Stepwise redesign of an antibody Fv against the toxin ParE

Target, plasmid stabilization system protein ParE from Acidaminobacter: MDNTFTIEYLPLAEEDIKTIFDYIRIDDPNTAVKILDQFDKKIDLLTNFPYMGAVPRDPYIAQMKYRFLVVETFLVFYVVMEELNKVEIRRVFNSKQKYDAFL
Starting antibody Fv (H: is the heavy chain, L: the light chain, each numbered sequentially): VH: EVQLQQSGAELVRAGSSVKMSCKASGYTFTNKAINWVKQRPGQGLEWIGYIRPSSGETKYNEKFKGKTTLTVDKSSSTAYMQLRSLTSEDSAVYFCARSLRRILLSPFDYWGQGTTLTVSS VL: DIQMTQTTSSLSASLGDRVTISCRASQDIDNYLNWYQQKPDGTVKLLIYYASILQSGVPSRFSGSGSGTDYSLTISNLEQEDIATYFCQQTEELPLTFGGGTKLEIK

Structure prediction before any mutation:
Amino acid sequence: MDNTFTIEYLPLAEEDIKTIFDYIRIDDPNTAVKILDQFDKKIDLLTNFPYMGAVPRDPYIAQMKYRFLVVETFLVFYVVMEELNKVEIRRVFNSKQKYDAFL
Amino acid sequence: EVQLQQSGAELVRAGSSVKMSCKASGYTFTNKAINWVKQRPGQGLEWIGYIRPSSGETKYNEKFKGKTTLTVDKSSSTAYMQLRSLTSEDSAVYFCARSLRRILLSPFDYWGQGTTLTVSS
Amino acid sequence: DIQMTQTTSSLSASLGDRVTISCRASQDIDNYLNWYQQKPDGTVKLLIYYASILQSGVPSRFSGSGSGTDYSLTISNLEQEDIATYFCQQTEELPLTFGGGTKLEIK
Repeated sequence: MDNTFTIEYLPLAEEDIKTIFDYIRIDDPNTAVKILDQFDKKIDLLTNFPYMGAVPRDPYIAQMKYRFLVVETFLVFYVVMEELNKVEIRRVFNSKQKYDAFL
Repeated sequence: EVQLQQSGAELVRAGSSVKMSCKASGYTFTNKAINWVKQRPGQGLEWIGYIRPSSGETKYNEKFKGKTTLTVDKSSSTAYMQLRSLTSEDSAVYFCARSLRRILLSPFDYWGQGTTLTVSS
Repeated sequence: DIQMTQTTSSLSASLGDRVTISCRASQDIDNYLNWYQQKPDGTVKLLIYYASILQSGVPSRFSGSGSGTDYSLTISNLEQEDIATYFCQQTEELPLTFGGGTKLEIK
């Protein structure tokens, strides 16, 4: 479609995902690979559906235009840069983390 | 049904340049990096570099920096590699290969058929 | 740069055999190790990634093992279609590097 979005990762988001992968694969390489596949598959959907992610409940985070996808126990935080037709993947946290300090 | 279709064999003179292509189909072209790999006859494989079609970002093996330029055309889902100042050491088969995932340093899950380059003196 | 070494450049084996191909890295690569098959016609396929994960569609007679600097690809119950050259690759750091290859022939 004419209105597809390009997906780009910040270096810190790539590091977040690599850290998660490296942690899980110590004990369970198959689950680690499955998690990477789920990240890839779900993030790819943003190409056509950039606003599908949830808006955070914290009003300050919501005002910063963050949205997030849920992948297993992880939250993928991203912003939509509509003027550039771009989705920027910013961070990936475990849902139990207090991520507001790191955004 | 993912396919990477490479351009045909090239016979070129030393000192000239060549540009070869890698046309992708069966997936969203901007979602996966395209890597280029050199194979000399009867020898191993050398990674040349990659390009992310989404942004145009490139990473090069230092051995090939200055020799190669990687580009993409998003509208045709085609990646290109240009080699300049050709010598006989550039004679090889060149592959394009897709990164399995968006995340860097992933394996190459689909490969093109290869383009044979012969550099004559 | 991380050097990848496959000390055996060619192997000869019989149909039905179990074959092991070795790959050694110059430093710990933390299982960021992949195996590729190149058929005689030049076509290349991914077999194994992250040392031991079998790529979708690859027969279960292929398996990968190892850790640290030492890795192996094992082919059980060798078949005619397994005539190929096998390459390891590290993806721990750039530049990505490959082993020199091990050519497998059937007696």
The structures and the binding outcomes below are all computed from models, and no experiment has yet tested them.

Step 1. The starting design is the first template. Does pairing H:R52G in CDR-H2 with H:I103F in CDR-H3 compromise binding relative to it?

Prediction: Yes, it compromises it, and the template stays as it was. In the template, H:Arg52 forms a salt bridge with target Glu14, and H:Ile103 packs against target Ile17. Gly52 has no side chain to offer and makes no steady contact. Phe103 reaches more of the target, touching Tyr9, Ile17, Leu36, Phe39 and Asp40. The lost charge pair probably costs more than the added aromatic surface returns, though the two replacements were not separated.

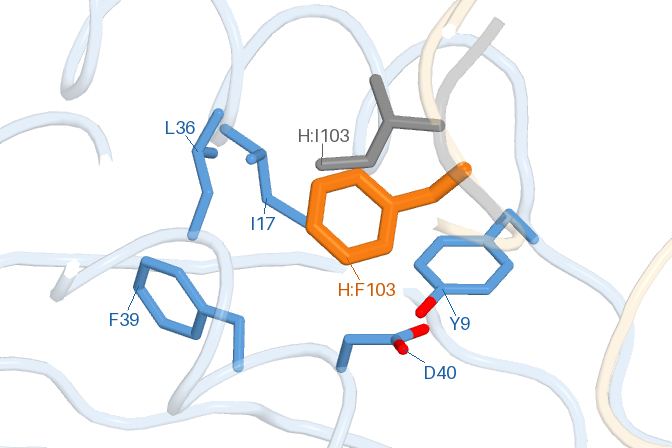
Close-up of H:I103F, with the old side chain in gray, the new one in orange and target residues Tyr9, Ile17, Leu36, Phe39 and Asp40 in blue. Here and below, any dashes link polar atoms that lie close in one sampled model; only those that persist from model to model count as bonds in the text.

Step 2. Do H:R102Q and H:I103V, neighbors in CDR-H3, leave the predicted affinity intact?

Prediction: No, affinity increases, and both replacements enter the template. H:Arg102 packs on target Ile7 and Tyr9, its side chain hydrogen-bonds to the backbone of Ile7, and its own backbone hydrogen-bonds to Asp40. Gln102 keeps the bond to Ile7 and the packing on Tyr9 but loses the rest. Val103 still packs on Ile17 and adds Tyr9 and Glu14. It seems that position 102 does not need a positive charge, but how the gain divides between the two is unknown.

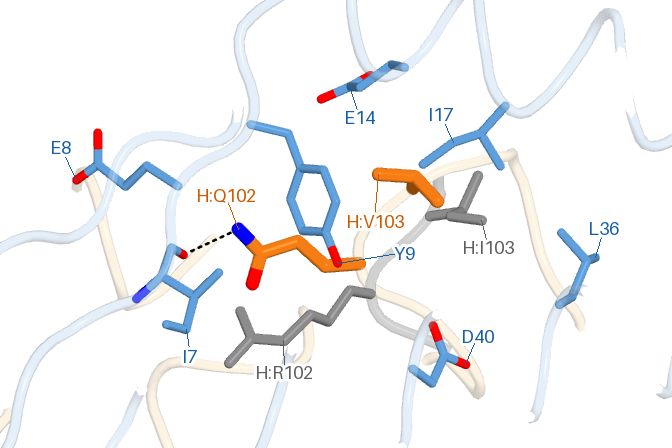
Close-up of H:R102Q and H:I103V, with target residues Ile7, Glu8, Tyr9, Glu14, Ile17, Leu36 and Asp40.

Step 3. How would L:Y32Q, in CDR-L1, change the interaction with the target?

Prediction: It likely wouldn't change it, so the template keeps its tyrosine. L:Tyr32 packs on target Phe21 and Arg25 and hydrogen-bonds to Asp22. Gln32 only grazes Phe21 and Arg25. Elsewhere, a few contacts shift: H:Leu104 picks up Ile17 as H:Val103 lets go of it, and L:Asp30 leans on Arg25. These small gains may offset the loss of the aromatic ring.

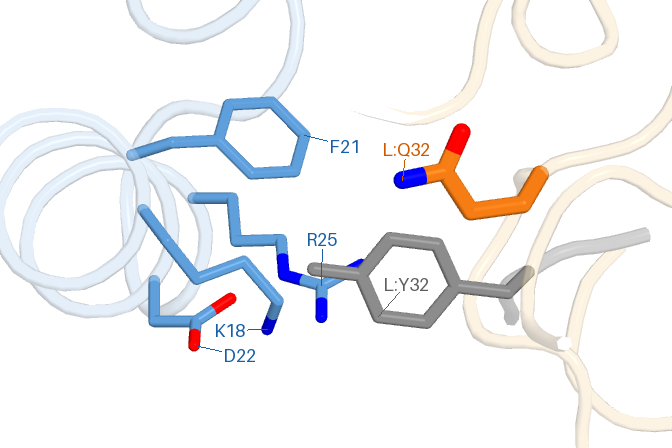
Close-up of L:Y32Q, with target residues Lys18, Phe21, Asp22 and Arg25.

Step 4. Explain how H:R52K, in CDR-H2, changes binding to the target.

Prediction: It leaves binding as is, and the template does not change. H:Arg52 holds target Glu14 in a salt bridge, and Lys52 does the same. Both side chains are positively charged, which probably explains the even result. The hydrogen bond from H:Gln102 to the backbone of Ile7 disappears in this model, with no visible penalty.

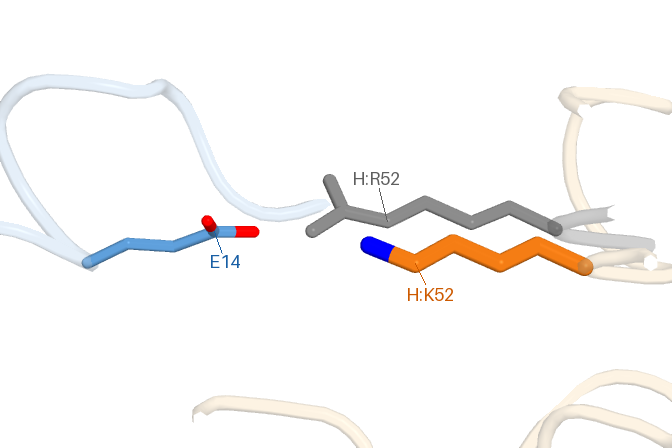
Close-up of H:R52K, with target residue Glu14.

Step 5. Would ordering H:R101T together with H:Q102K, both in CDR-H3, give a better binder than the template?

Prediction: No, a much worse binder, so neither is kept. H:Arg101 forms salt bridges with target Asp37 and Asp40, packs on Leu36 and hydrogen-bonds to its backbone. Thr101 hardly meets Leu36 or Asp40. Lys102 still packs on Tyr9 and gains a salt bridge with Asp44, but gives up the bond to the backbone of Ile7. Removing the charge that faced two acids is the likely main cost, although the pair was tried only together.

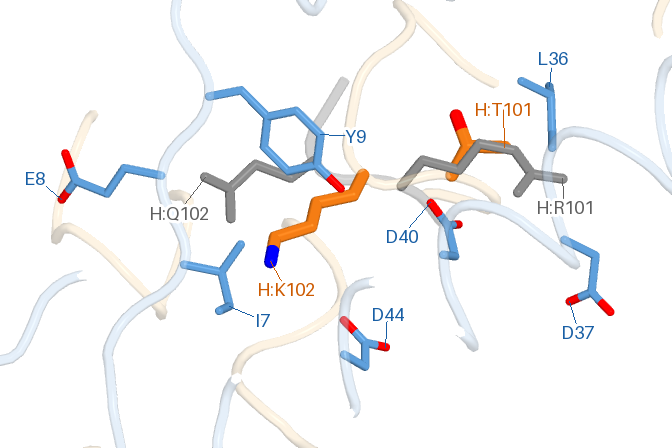
Close-up of H:R101T and H:Q102K, with target residues Ile7, Glu8, Tyr9, Leu36, Asp37, Asp40 and Asp44.

Step 6. Does H:T30V, in CDR-H1, make the template a better binder?

Prediction: No, a worse one, and Thr30 stays. Both the threonine and the valine pack on target Thr6. The one contact lost is the hydrogen bond from H:Gln102 to the backbone of Ile7, and step 4 lost that same bond without a drop. The contacts therefore do not explain this result.

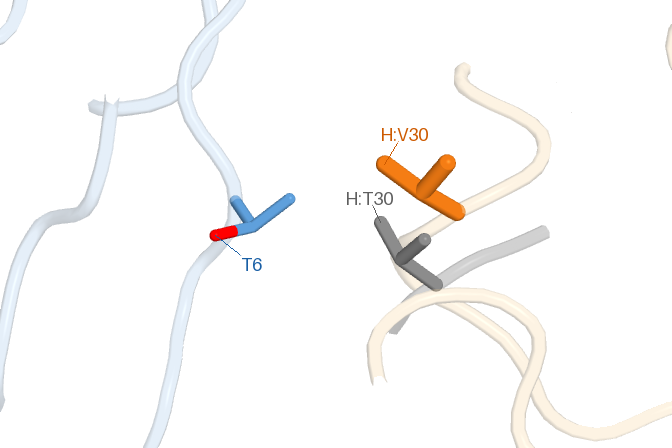
Close-up of H:T30V, with target residue Thr6.

Step 7. Does H:T28Q in CDR-H1, combined with H:Q102Y in CDR-H3, compromise binding relative to the template?

Prediction: No, it matches it, and the template carries on unaltered. H:Thr28 lies at the edge of the interface, just brushing target Thr47, while Gln28 packs on it. Tyr102 keeps the packing on Tyr9, loses the side-chain hydrogen bond to the backbone of Ile7, and gains one from its own backbone to Asp40. The exchange looks roughly even, though opposing effects of the two replacements could also cancel.

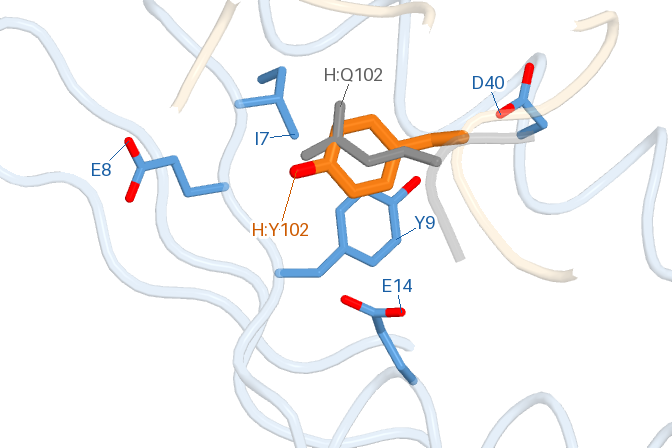
Close-up of H:Q102Y, with target residues Ile7, Glu8, Tyr9, Glu14 and Asp40.

Step 8. Do H:L104D in CDR-H3 and L:Y50F in CDR-L2 leave the predicted affinity intact?

Prediction: No, affinity drops, and the template is retained. H:Leu104 packs on target Lys18, Phe21 and Leu36, and Asp104 makes no steady contact at all. Phe50 stays on Phe21 but trades Val33 for Arg25. A charged aspartate is probably a poor substitute for leucine beside Phe21 and Leu36, but the light-chain replacement may share the blame.

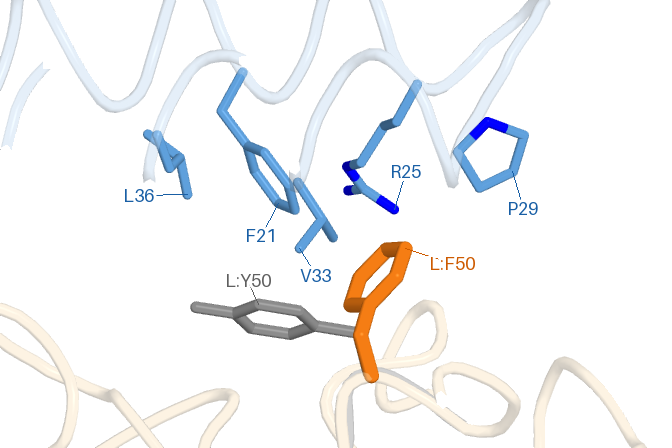
Close-up of L:Y50F, with target residues Phe21, Arg25, Pro29, Val33 and Leu36.

Step 9. How would H:V103I in CDR-H3, made together with L:Y49N in the light-chain framework, change the interaction with the target?

Prediction: It likely wouldn't change it, and the template stands. H:Val103 packs on target Tyr9, Glu14 and Ile17, and Ile103 keeps all but Glu14. L:Tyr49 packs on Val33, which Asn49 scarcely reaches. Valine and isoleucine are similar greasy side chains, so an even result there would be unsurprising. The pair alone cannot show whether Tyr49 matters.

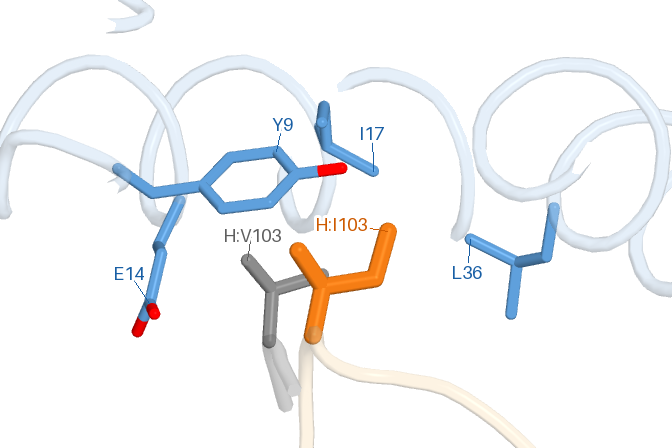
Close-up of H:V103I, with target residues Tyr9, Glu14, Ile17 and Leu36.

Step 10. Explain how H:K32R, in CDR-H1, changes binding to the target.

Prediction: It boosts binding, and Arg32 joins the template. In the starting design H:Lys32 paired with target Asp40, but in the current template it has no steady partner. Arg32 forms a salt bridge with Asp44. Both side chains are positive, so the gain probably comes from engaging an acid rather than from charge alone. This was a single replacement, so the improvement belongs to it.

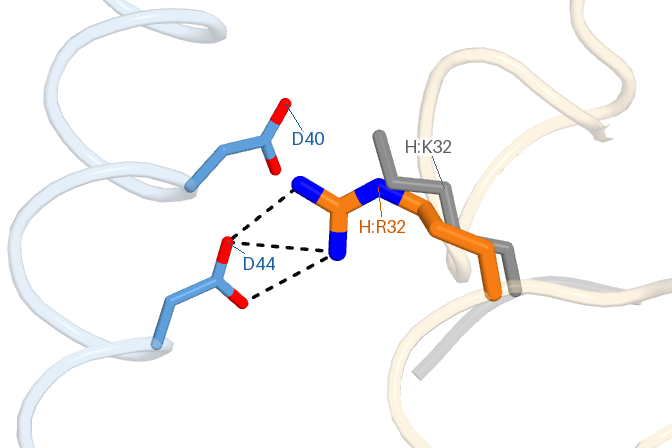
Close-up of H:K32R, with target residues Asp40 and Asp44.

Step 11. Would ordering H:S54I in CDR-H2 along with H:L104V in CDR-H3 give a better binder than the template?

Prediction: No, a much worse binder, and neither is adopted. H:Ser54 lies close to target Thr6, Ile7 and Glu8 without settling on them, while Ile54 packs on Thr6 and Ile7. Val104 keeps Lys18 but loses Phe21 and Leu36. In CDR-H1, H:Thr30 loses Thr6, and H:Asn31 loses its hydrogen bond to Thr47. Valine is smaller than leucine and probably fills its site less well, but the share owed to Ile54 is unknown.

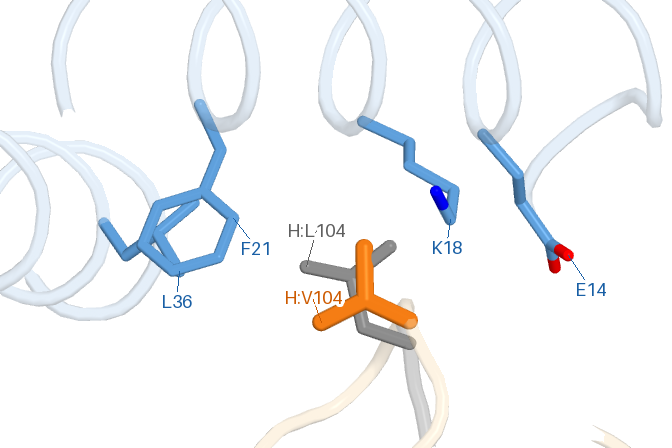
Close-up of H:L104V, with target residues Glu14, Lys18, Phe21 and Leu36.

Step 12. Does L:Y32H, in CDR-L1, make the template a better binder?

Prediction: No, it's no different, and Tyr32 remains. L:Tyr32 hydrogen-bonds to target Lys18 and Asp22 and packs on Phe21 and Arg25. His32 keeps only a light touch on Phe21 and Arg25, and H:Thr30 also loses Thr6. As with glutamine in step 3, losing these contacts costs nothing visible, so this position probably contributes little.

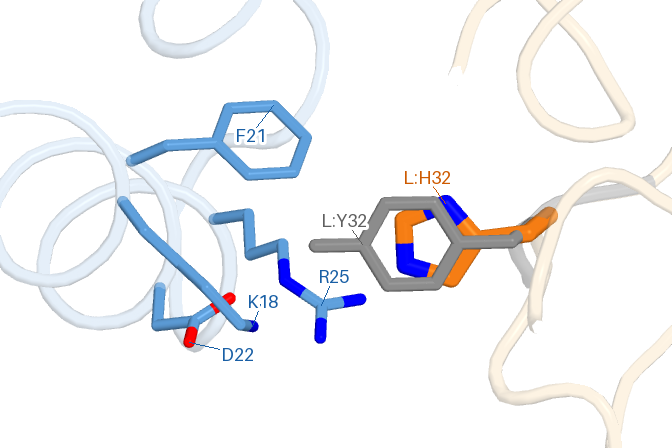
Close-up of L:Y32H, with target residues Lys18, Phe21, Asp22 and Arg25.

Step 13. Does H:S55I in CDR-H2, paired with L:Y49W in the light-chain framework, compromise binding relative to the template?

Prediction: Yes, it compromises it, and the template is unchanged. H:Ser55 skims target Glu8, while Ile55 packs on it. Trp49 rests on Val33 just as tyrosine did. No contact is lost, so the contacts do not account for the drop. A greasy isoleucine against an acidic glutamate is one possible mismatch, but the larger tryptophan could equally be at fault.

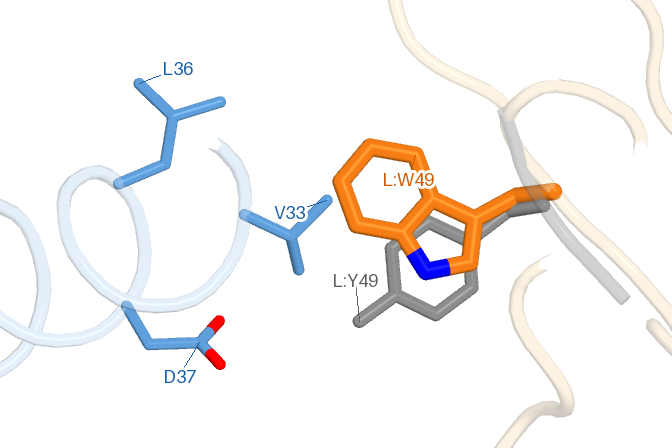
Close-up of L:Y49W, with target residues Val33, Leu36 and Asp37.

Step 14. Do H:V103F and H:L104Y, side by side in CDR-H3, leave the predicted affinity intact?

Prediction: No, affinity drops, and both are set aside. Phe103 packs on target Tyr9, Glu14 and Ile17, exactly as valine did. Tyr104 keeps Leu36 but loses the Lys18 and Phe21 contacts that leucine made, and H:Thr30 comes away from Thr6. The larger, more polar tyrosine probably fits this site less well than leucine, though Phe103 is not cleared.

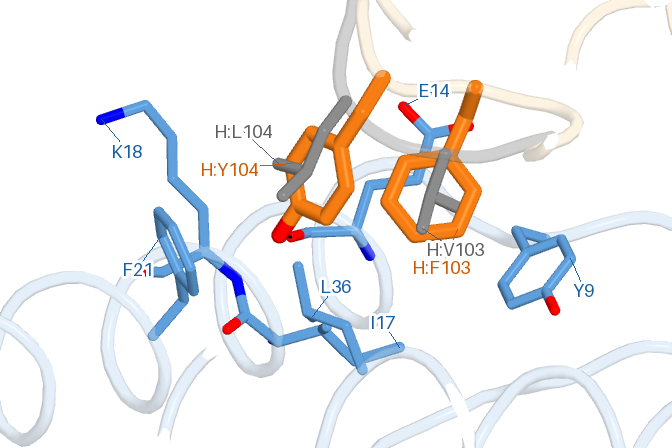
Close-up of H:V103F and H:L104Y, with target residues Tyr9, Glu14, Ile17, Lys18, Phe21 and Leu36.

Step 15. How would H:R32P, in CDR-H1, change the interaction with the target?

Prediction: It would weaken it severely, so Arg32 stays. The salt bridge with target Asp44 vanishes, Pro32 makes no steady contact, and the whole antibody settles differently on the target. H:Thr30 and H:Asn31 find new hydrogen bonds, to Asp44 and to the backbone of Asp40, but H:Arg101 loses its bond to the backbone of Leu36. Proline has no charge to offer an acid and is rigid, which probably explains the size of the loss.

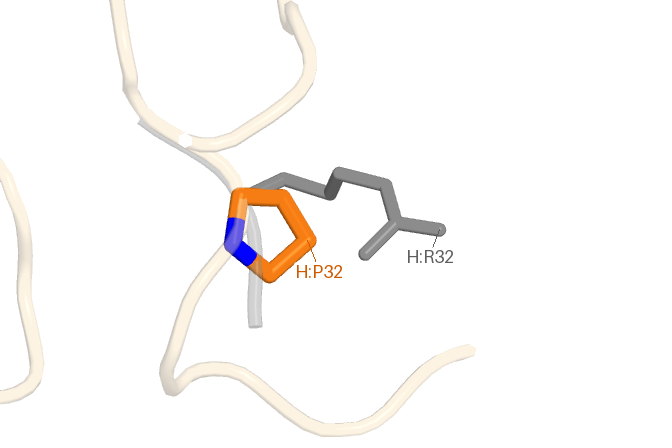
Close-up of H:R32P, with the old binder laid onto the new pose and no target residue close enough to be drawn.

Step 16. Explain how H:L104Y in CDR-H3, made with L:Y32H in CDR-L1, changes binding to the target.

Prediction: It erodes binding, and the template holds. Tyr104 stays on target Lys18 and Phe21 but loses Leu36. His32 again gives up the hydrogen bonds to Lys18 and Asp22. Since His32 alone made no difference to this same template in step 12, the loss points to Tyr104. Leucine's smaller, wholly nonpolar side chain probably suits the site better.

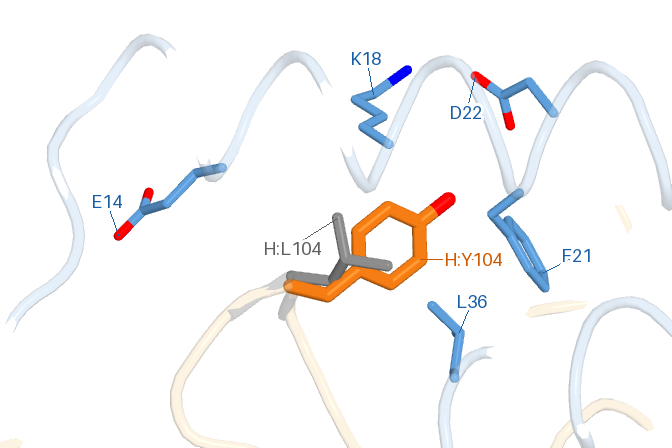
Close-up of H:L104Y, with target residues Glu14, Lys18, Phe21, Asp22 and Leu36.

Step 17. Would ordering H:Q102M with H:S106G, both in CDR-H3, give a better binder than the template?

Prediction: Yes, a better binder, and both replacements are carried forward. H:Gln102 packs only on target Tyr9 in this template. Met102 packs on Ile7, Tyr9, Asp40, Ile43 and Asp44. Neither Ser106 nor Gly106 makes a steady contact. Nonpolar methionine probably suits the surface around Ile7, Tyr9 and Ile43, but an indirect effect of Gly106 cannot be excluded.

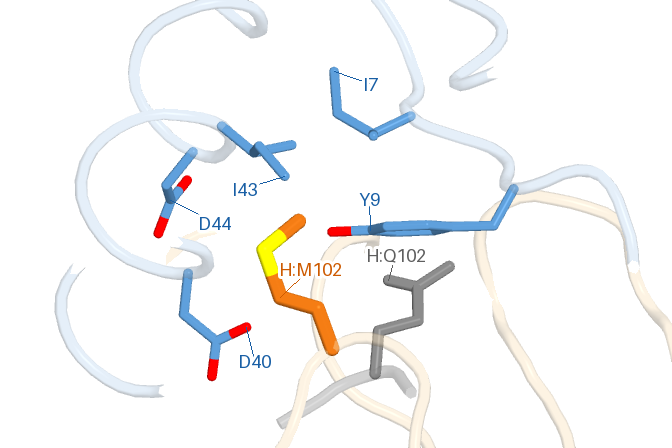
Close-up of H:Q102M, with target residues Ile7, Tyr9, Asp40, Ile43 and Asp44.

The template after step 17 is the best design overall, predicted to bind far better than the start. It carries H:K32R, H:R102M, H:I103V and H:S106G: VH: EVQLQQSGAELVRAGSSVKMSCKASGYTFTNRAINWVKQRPGQGLEWIGYIRPSSGETKYNEKFKGKTTLTVDKSSSTAYMQLRSLTSEDSAVYFCARSLRMVLLGPFDYWGQGTTLTVSS VL: DIQMTQTTSSLSASLGDRVTISCRASQDIDNYLNWYQQKPDGTVKLLIYYASILQSGVPSRFSGSGSGTDYSLTISNLEQEDIATYFCQQTEELPLTFGGGTKLEIK

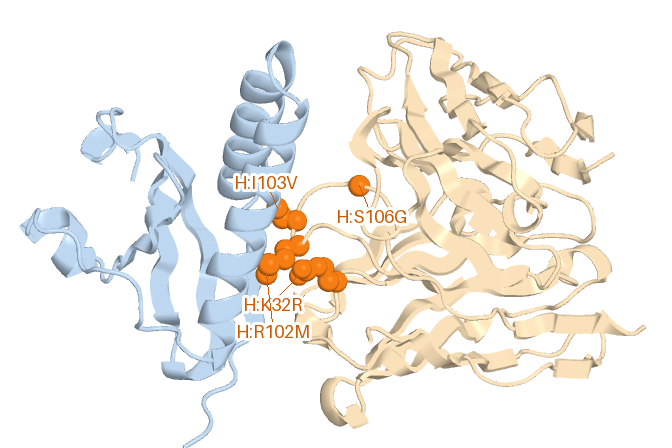
The whole final complex, with the target in pale blue, the binder in pale orange and the side chains that differ from the start as orange spheres.

What does this target want from a binder? The predictions favor positive charge facing its acidic residues. H:Arg101 meets Asp37 and Asp40, and the pair that removed it fell far. At H:32, arginine is favored over lysine, and proline should be avoided. At H:52, lysine serves as well as arginine, while glycine appeared only in a losing pair. That position's link to Glu14 is absent from the final design's main contacts, so its weight there is uncertain.

Between the charges, the predictions favor nonpolar side chains of the right size. H:104 should stay leucine: aspartate, valine and tyrosine all appeared in losing pairs, and the case against tyrosine is the clearest. At H:103, valine or isoleucine looks suitable, while phenylalanine lost in both of its pairs. H:102 accepts glutamine or tyrosine, with methionine favored, always judged alongside a second replacement.

On the light chain, L:Tyr32 can become glutamine or histidine without a predicted cost. L:Tyr49 rests on Val33, and its importance is unresolved. Threonine is favored over valine at H:30, for reasons the contacts do not show. Isoleucine at H:54 or H:55 is best treated with caution, since each appeared in a losing pair. Extra contact alone is a poor guide: several replacements that touched more of the target came with weaker predicted binding.